# Nanobody substitutions against an Actinomycetota ParB/Sulfiredoxin domain protein

This site mixes hydrophobic side chains, charges of both signs and exposed loop backbone, so a binder must cover nonpolar surface without stranding polar groups. The target is a ParB/Sulfiredoxin domain-containing protein from Actinomycetota, possibly just one domain of it. All structures and binding outcomes here come from computation, not measurement.

Target: MVAMVDFMSLEEQVDKDFTVARRRAWLRGLVRRVWGKAGGGKLLAFQEMRRSLGASGGIARGRSTVELERIVGSDGKSDWFDERFMPLRGLSRERWKRIDRALRLGAELPPVSLYKLGDAYFVRDGHHRVSVARFHGAEWIDAEVTEFWSPRAPEAPAPAREHPTGAATALAL

Starting nanobody: EVQLVESGGGLVQAGGSLRLSCVASGISNSLDYMAWYRQPPGNERDWVATILIRSIFYADSVKGRFTVSRDNAKNTLYLQMNSLEPEDTATYYCWDIRNRIWGQGTLVTVSS

Computed backbone of the complex, before any changes:
Amino acid sequence: MVAMVDFMSLEEQVDKDFTVARRRAWLRGLVRRVWGKAGGGKLLAFQEMRRSLGASGGIARGRSTVELERIVGSDGKSDWFDERFMPLRGLSRERWKRIDRALRLGAELPPVSLYKLGDAYFVRDGHHRVSVARFHGAEWIDAEVTEFWSPRAPEAPAPAREHPTGAATALAL
Amino acid sequence: EVQLVESGGGLVQAGGSLRLSCVASGISNSLDYMAWYRQPPGNERDWVATILIRSIFYADSVKGRFTVSRDNAKNTLYLQMNSLEPEDTATYYCWDIRNRIWGQGTLVTVSS
Repeated sequence: MVAMVDFMSLEEQVDKDFTVARRRAWLRGLVRRVWGKAGGGKLLAFQEMRRSLGASGGIARGRSTVELERIVGSDGKSDWFDERFMPLRGLSRERWKRIDRALRLGAELPPVSLYKLGDAYFVRDGHHRVSVARFHGAEWIDAEVTEFWSPRAPEAPAPAREHPTGAATALAL
Repeated sequence: EVQLVESGGGLVQAGGSLRLSCVASGISNSLDYMAWYRQPPGNERDWVATILIRSIFYADSVKGRFTVSRDNAKNTLYLQMNSLEPEDTATYYCWDIRNRIWGQGTLVTVSS
């Protein structure tokens, strides 16, 4: 077998990316089992958080750029990913790889759909895009945001001069 | 090992104040996803307050009287309880939302 020079094909790179992503999730799960965190390491479940806070009504906030660190959970797919959105056994390998391939080719990916509750975001649609973005160390992702309000929460701040596209990008820097 | 230890409970007269502390130990703890609950004698646990990153949510029964704060350097979550009422009598627990771990609780008794 001839030693490989560092020229992997796109498909080999995408396969490696998925394998590394799964390894990150597996290793994190192992560390939790060794340290006795049987229940830790899960994404927050949006419907559970919504019910506990009495949050109701969604208001479309339009498109904005969101910090990936603020995306802490999901609606309905929390078993597919660990707490850092790395893939677990339930995730489609082919769909994850398709998104990764598009990103590596420089394709523009459509915005994800997020629910916002306070300072935290939950993925409504676009889980694979969030996972792939996190894998590559992105700090930001484009999103369509629907905000929920809790009658028990602090009221939303008075409207600032902030606009979703410009202000969100500027605050990220 | 992640552990939560509450303290600061005790007996106080109505109208008084107490500050509860919840010390989190463990390398992976984050005070960004924490909650306070309380369990009145003979009843189920009731939600008191939640921290979600920088947003703080309060139950209607405590809003304006209770304040949550944190000291990340000491890995400690606080619940400042003012204008205490006998209905606030309960064992108070902190809860780590991400790790799904309860503390052991601290008893607060508010006398008439």

Numbering runs sequentially along each chain and follows no antibody scheme. Substitutions are always in the nanobody, and each mutant is compared with the incumbent, the best design so far.

## 1. Positions 33, 99 and 101

Changing tyrosine 33 to phenylalanine, asparagine 99 to arginine and isoleucine 101 to glutamate is predicted to boost binding. In CDR1, Phe33 keeps target Val72 and adds Leu44, neighbors that plausibly suit a nonpolar ring. In CDR3, Arg99 lies against target Lys37, where asparagine only grazed Gly39 and Gly40. Glu101 just brushes target Ala38. All three carry forward, their contributions unresolved.

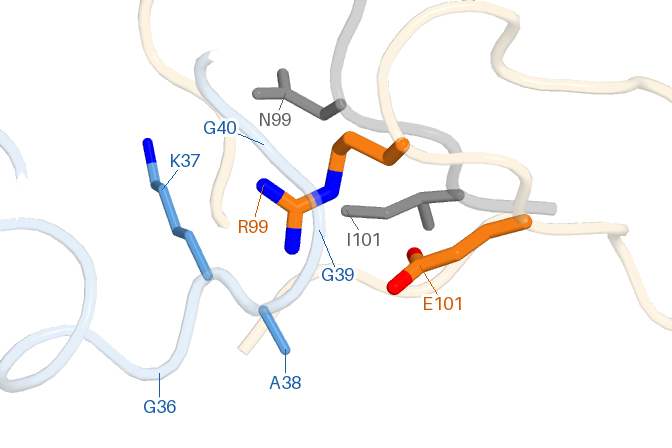
Asparagine 99 to arginine and isoleucine 101 to glutamate near target Lys37 and Ala38, with old side chains gray, new ones orange and target residues blue. Each close-up shows one of several predicted models, with close polar atoms joined by dashes; the text goes by what most predictions agree on, which may be fewer bonds.

## 2. Positions 56, 57 and 100

With isoleucine 56 to proline, phenylalanine 57 to tyrosine and arginine 100 to aspartate, predicted affinity rises. In CDR2, Pro56 meets target Pro154, where isoleucine had no stable partner. Tyr57 retains target Leu53, Ser150 and Ala153, adding Arg152 and a hydrogen bond to the Gly118 backbone. Position 100 trades a salt bridge with target Glu48 for a backbone hydrogen bond to Lys37. This mutant becomes the incumbent.

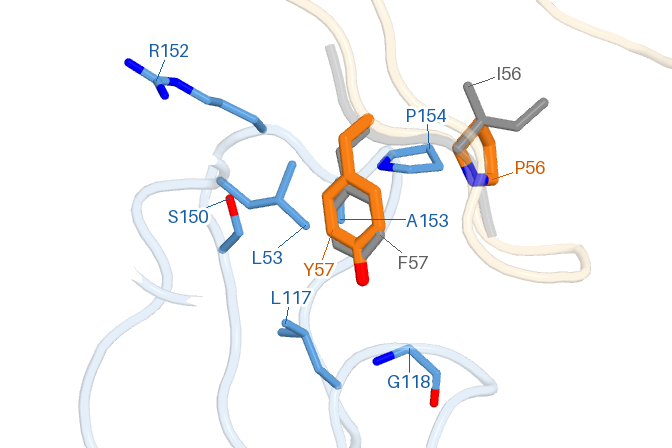
Isoleucine 56 to proline and phenylalanine 57 to tyrosine beside target Leu53, Gly118 and Pro154.

## 3. Positions 52 and 58

A mutant combining leucine 52 to phenylalanine with tyrosine 58 to leucine is predicted to bind far more weakly and is discarded. The model cannot place it reliably. Leu52 sits among target Met49, Leu53 and Leu117, where a ring may be too bulky. Tyr58 bonds to target Arg152 through backbone, which leucine could also supply.

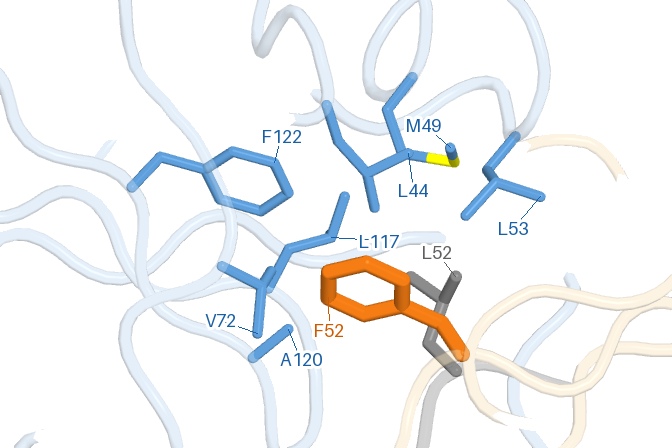
Leucine 52 to phenylalanine, overlaid on the incumbent's pose near target Met49, Leu53 and Leu117.

## 4. Positions 57, 58 and 99

Tyrosine 57 to asparagine, tyrosine 58 to aspartate and arginine 99 to lysine together make predicted affinity fall sharply, and the incumbent stays. No dependable binding geometry emerges. Small, polar asparagine probably cannot replace the ring spanning target Leu53, Ser150, Arg152 and Ala153, though the other substitutions may contribute.

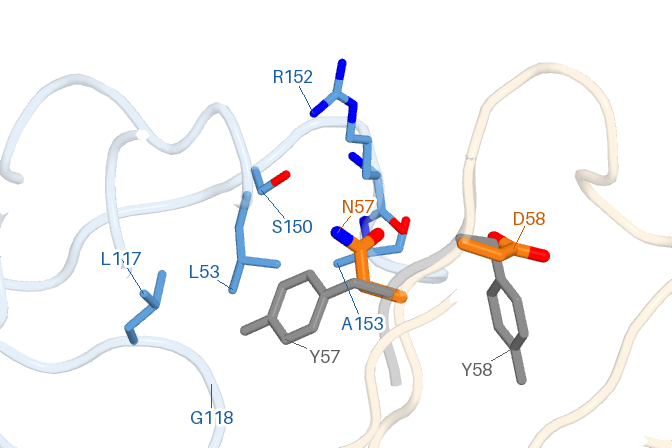
Tyrosine 57 to asparagine and tyrosine 58 to aspartate, overlaid on the incumbent's pose near target Leu53 and Arg152.

## 5. Positions 99 and 101

Arginine 99 to tyrosine with glutamate 101 to tryptophan leaves predicted binding about the same, so neither is kept. Tyr99 holds target Gly40 and exchanges Lys37 for Arg32 and Gly41, while Trp101 covers the Lys37 that glutamate only skimmed. Contacts lost by nanobody Leu52 and Arg98 may offset any gain.

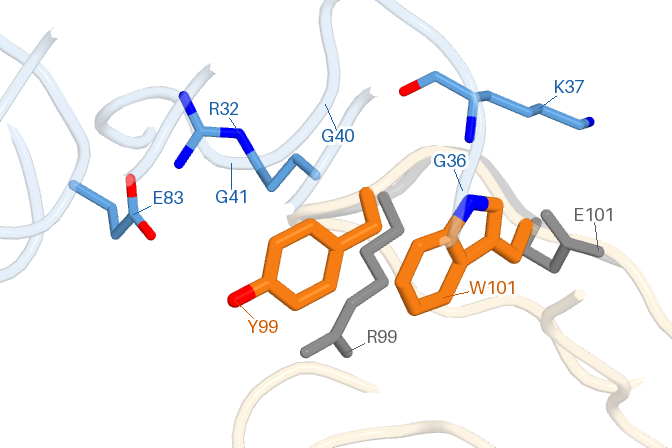
Arginine 99 to tyrosine and glutamate 101 to tryptophan around target Arg32, Lys37 and Gly40.

## 6. Positions 56 and 58

Predicted affinity holds roughly steady with proline 56 to leucine and tyrosine 58 to tryptophan. Leu56 makes only glancing contact with target Pro154 and its neighbors. Trp58 preserves the backbone bond to target Arg152, which needs no particular side chain. The incumbent remains.

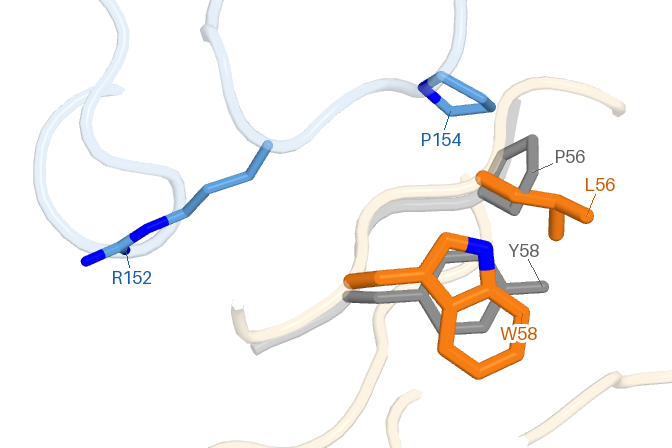
Proline 56 to leucine and tyrosine 58 to tryptophan beside target Arg152 and Pro154.

## 7. Positions 53, 54 and 97

Changing isoleucine 53 to aspartate, arginine 54 to asparagine and isoleucine 97 to tryptophan is predicted to diminish binding greatly. Asp53 forms a salt bridge with target Arg70 but gives up packing against Arg70, Asp119 and Ala120, perhaps a poor exchange so near another carboxylate. Asn54 still touches target Asp119, and Trp97 still touches Met49. None is retained.

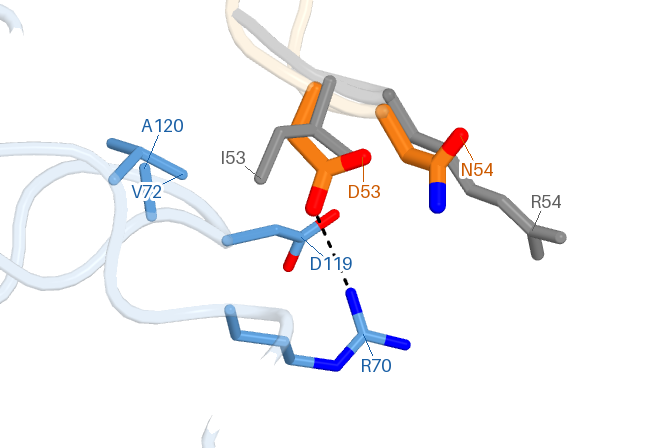
Isoleucine 53 to aspartate and arginine 54 to asparagine near target Arg70, Asp119 and Ala120.

## 8. Positions 27, 54 and 57

With isoleucine 27 to valine, arginine 54 to glutamate and tyrosine 57 to histidine, the nanobody is predicted to bind much more weakly. Its placement is uncertain, so explanations are tentative. Glu54 could repel target Asp119, histidine offers a smaller, more polar ring, and valine shortens a side chain touching target Ala38. The incumbent stands.

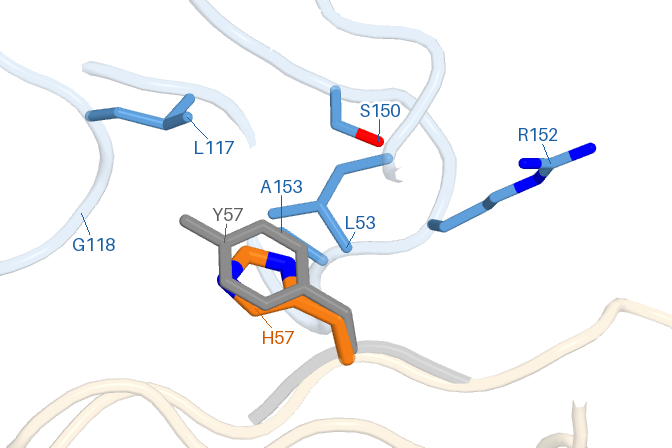
Tyrosine 57 to histidine, overlaid on the incumbent's pose near target Leu53, Gly118 and Arg152.

## 9. Positions 33, 54 and 58

Phenylalanine 33 to glutamate, arginine 54 to asparagine and tyrosine 58 to glutamate produce little change in predicted affinity and are not adopted. Glu33 still contacts target Leu44 and Val72, so a ring appears optional there. Asn54 and Glu58 bond through their backbones to target Asp119 and Arg152, respectively. This makes Asn54 an unlikely sole cause of mutant 7's decline.

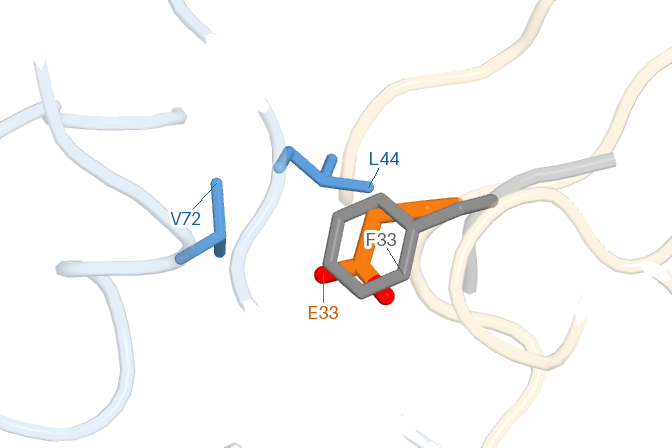
Phenylalanine 33 to glutamate beside target Leu44 and Val72.

## 10. Positions 57 and 58

The pairing of tyrosine 57 to phenylalanine and tyrosine 58 to methionine is predicted to bind about as tightly as the incumbent, which stays. Phe57 loses the hydrogen bond to target Gly118 but gains Leu117, suggesting that the ring matters more than its hydroxyl. Met58 keeps the backbone bond to target Arg152.

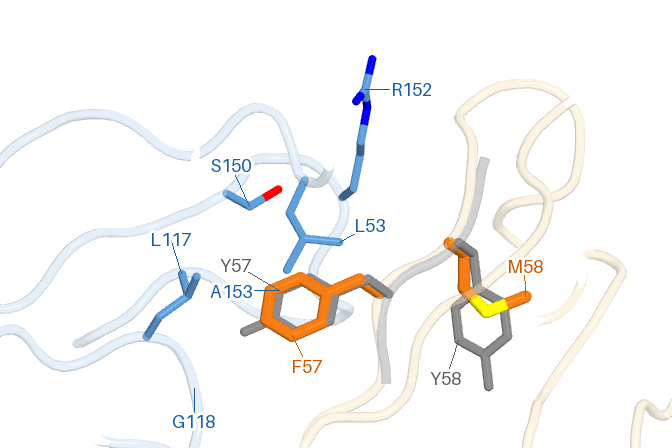
Tyrosine 57 to phenylalanine and tyrosine 58 to methionine near target Leu117, Gly118 and Arg152.

## 11. Positions 53 and 101

Predicted affinity rises with isoleucine 53 to leucine and glutamate 101 to isoleucine, and both carry forward. Nanobody Leu53 meets the same target residues as before, Arg70, Asp119 and Ala120, so its contacts explain no gain. Ile101 rests against target Lys37 more fully than glutamate did, plausibly using the lysine's hydrocarbon stem.

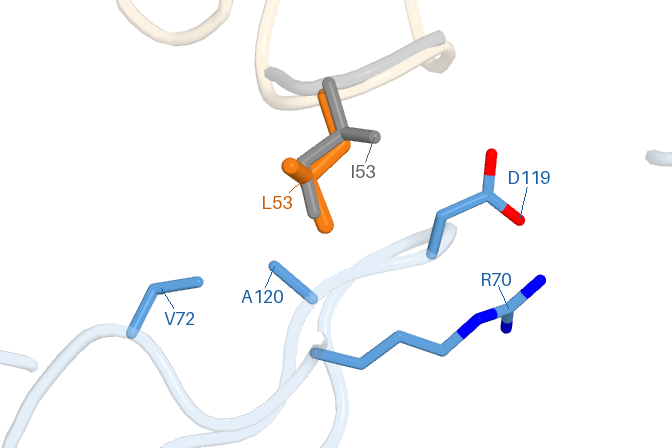
Isoleucine 53 to leucine among target Arg70, Asp119 and Ala120.

## 12. Positions 99 and 100

Arginine 99 to asparagine plus aspartate 100 to lysine is predicted to diminish binding severely, and both are dropped. Asn99 stays against target Lys37. However, the salt bridge and backbone hydrogen bond that Asp100 makes to that lysine in the incumbent disappear, and Lys100 only grazes target Glu48. The charge reversal is a likely contributor.

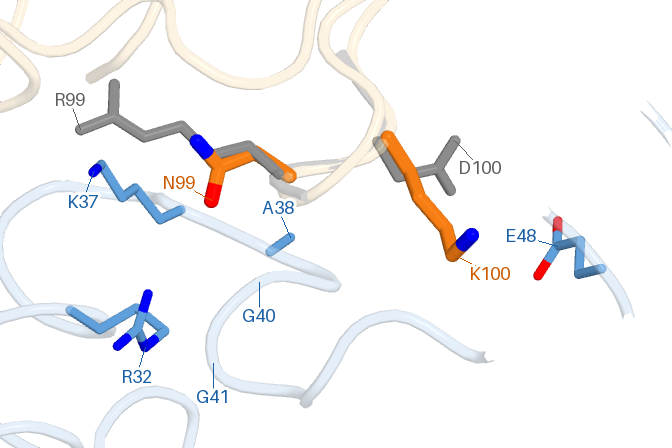
Arginine 99 to asparagine and aspartate 100 to lysine near target Lys37 and Glu48.

## 13. Positions 50, 52 and 97

Threonine 50 to phenylalanine, leucine 52 to tyrosine and isoleucine 97 to tryptophan yield a mutant predicted to bind far more weakly, with no trustworthy placement. The original side chains touch target Leu53, Leu117 and Met49, respectively, and three large rings probably overcrowd this hydrophobic patch. The incumbent is unchanged.

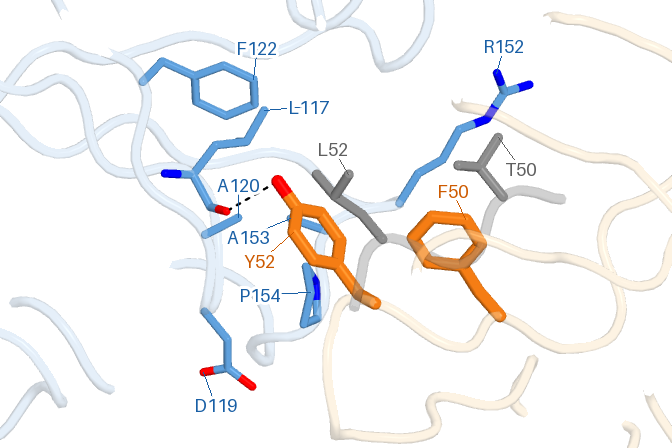
Threonine 50 to phenylalanine and leucine 52 to tyrosine, overlaid on the incumbent's pose near target Leu117 and Ala120.

## 14. Positions 57 and 101

Tyrosine 57 to phenylalanine with isoleucine 101 to leucine is predicted to bind more tightly and becomes the incumbent. Phe57 again swaps the bond to target Gly118 for contact with Leu117, while Leu101 keeps target Lys37. Since Phe57 brought no gain in mutant 10, Leu101 or the changed background may matter, but the contacts do not settle this.

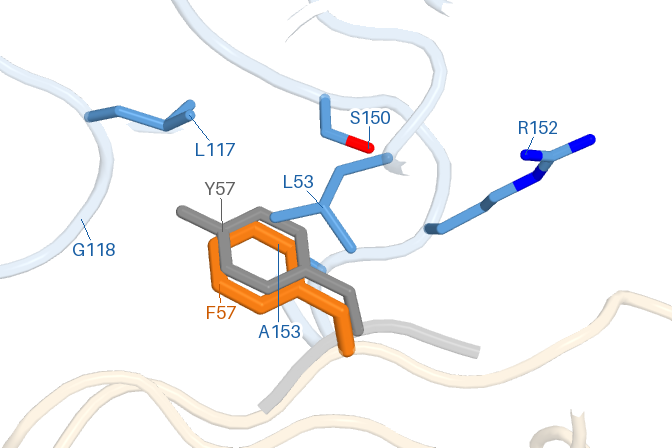
Tyrosine 57 to phenylalanine beside target Leu53, Leu117 and Gly118.

## 15. Positions 27, 57 and 100

After isoleucine 27 to valine, phenylalanine 57 to tyrosine and aspartate 100 to leucine, predicted affinity falls steeply and the mutant is set aside. Its binding geometry is unresolved. Earlier incumbents accommodate Tyr57, so suspicion rests on shortening Ile27, now against target Trp35, or removing the negative charge beside target Lys37.

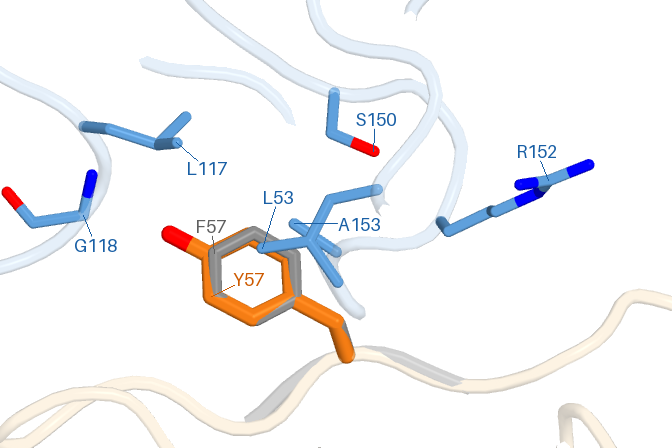
Phenylalanine 57 to tyrosine, overlaid on the incumbent's pose near target Leu53, Leu117 and Gly118.

## What the predictions favor

Mutant 14 is the best overall, predicted to bind far more tightly than the starting nanobody through a confidently modelled interface.

Final nanobody: EVQLVESGGGLVQAGGSLRLSCVASGISNSLDFMAWYRQPPGNERDWVATILLRSPFYADSVKGRFTVSRDNAKNTLYLQMNSLEPEDTATYYCWDIRRDLWGQGTLVTVSS

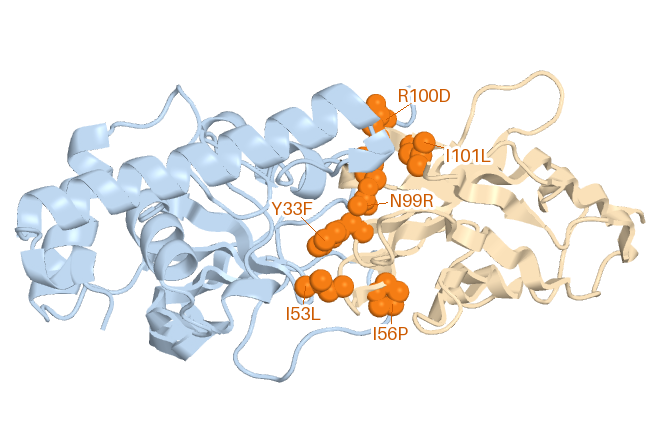
The final complex, with the target pale blue, the nanobody pale orange and side chains that differ from the start as orange spheres.

The predictions favor compact side chains at nanobody positions 50, 52 and 97 against the target's hydrophobic patch, leucine at 53 over target Ala120, and phenylalanine or tyrosine at 57 against target Leu53. Around target Lys37, they favor Arg99, Asp100 and an aliphatic residue at 101.

Nanobody Ser55 and Arg98, never varied, hydrogen-bond to target Asp119 and Lys42, respectively. Positions 54 and 58 bond through backbone and tolerate some substitution, as does the side-chain contact at 33.

The changes to avoid are aromatics at 52 or 97, added bulk at 50, acids at 53 or 54, smaller polar residues at 57, valine at 27 and loss of Asp100. Each occurs only alongside other substitutions, so these cautions are inferences.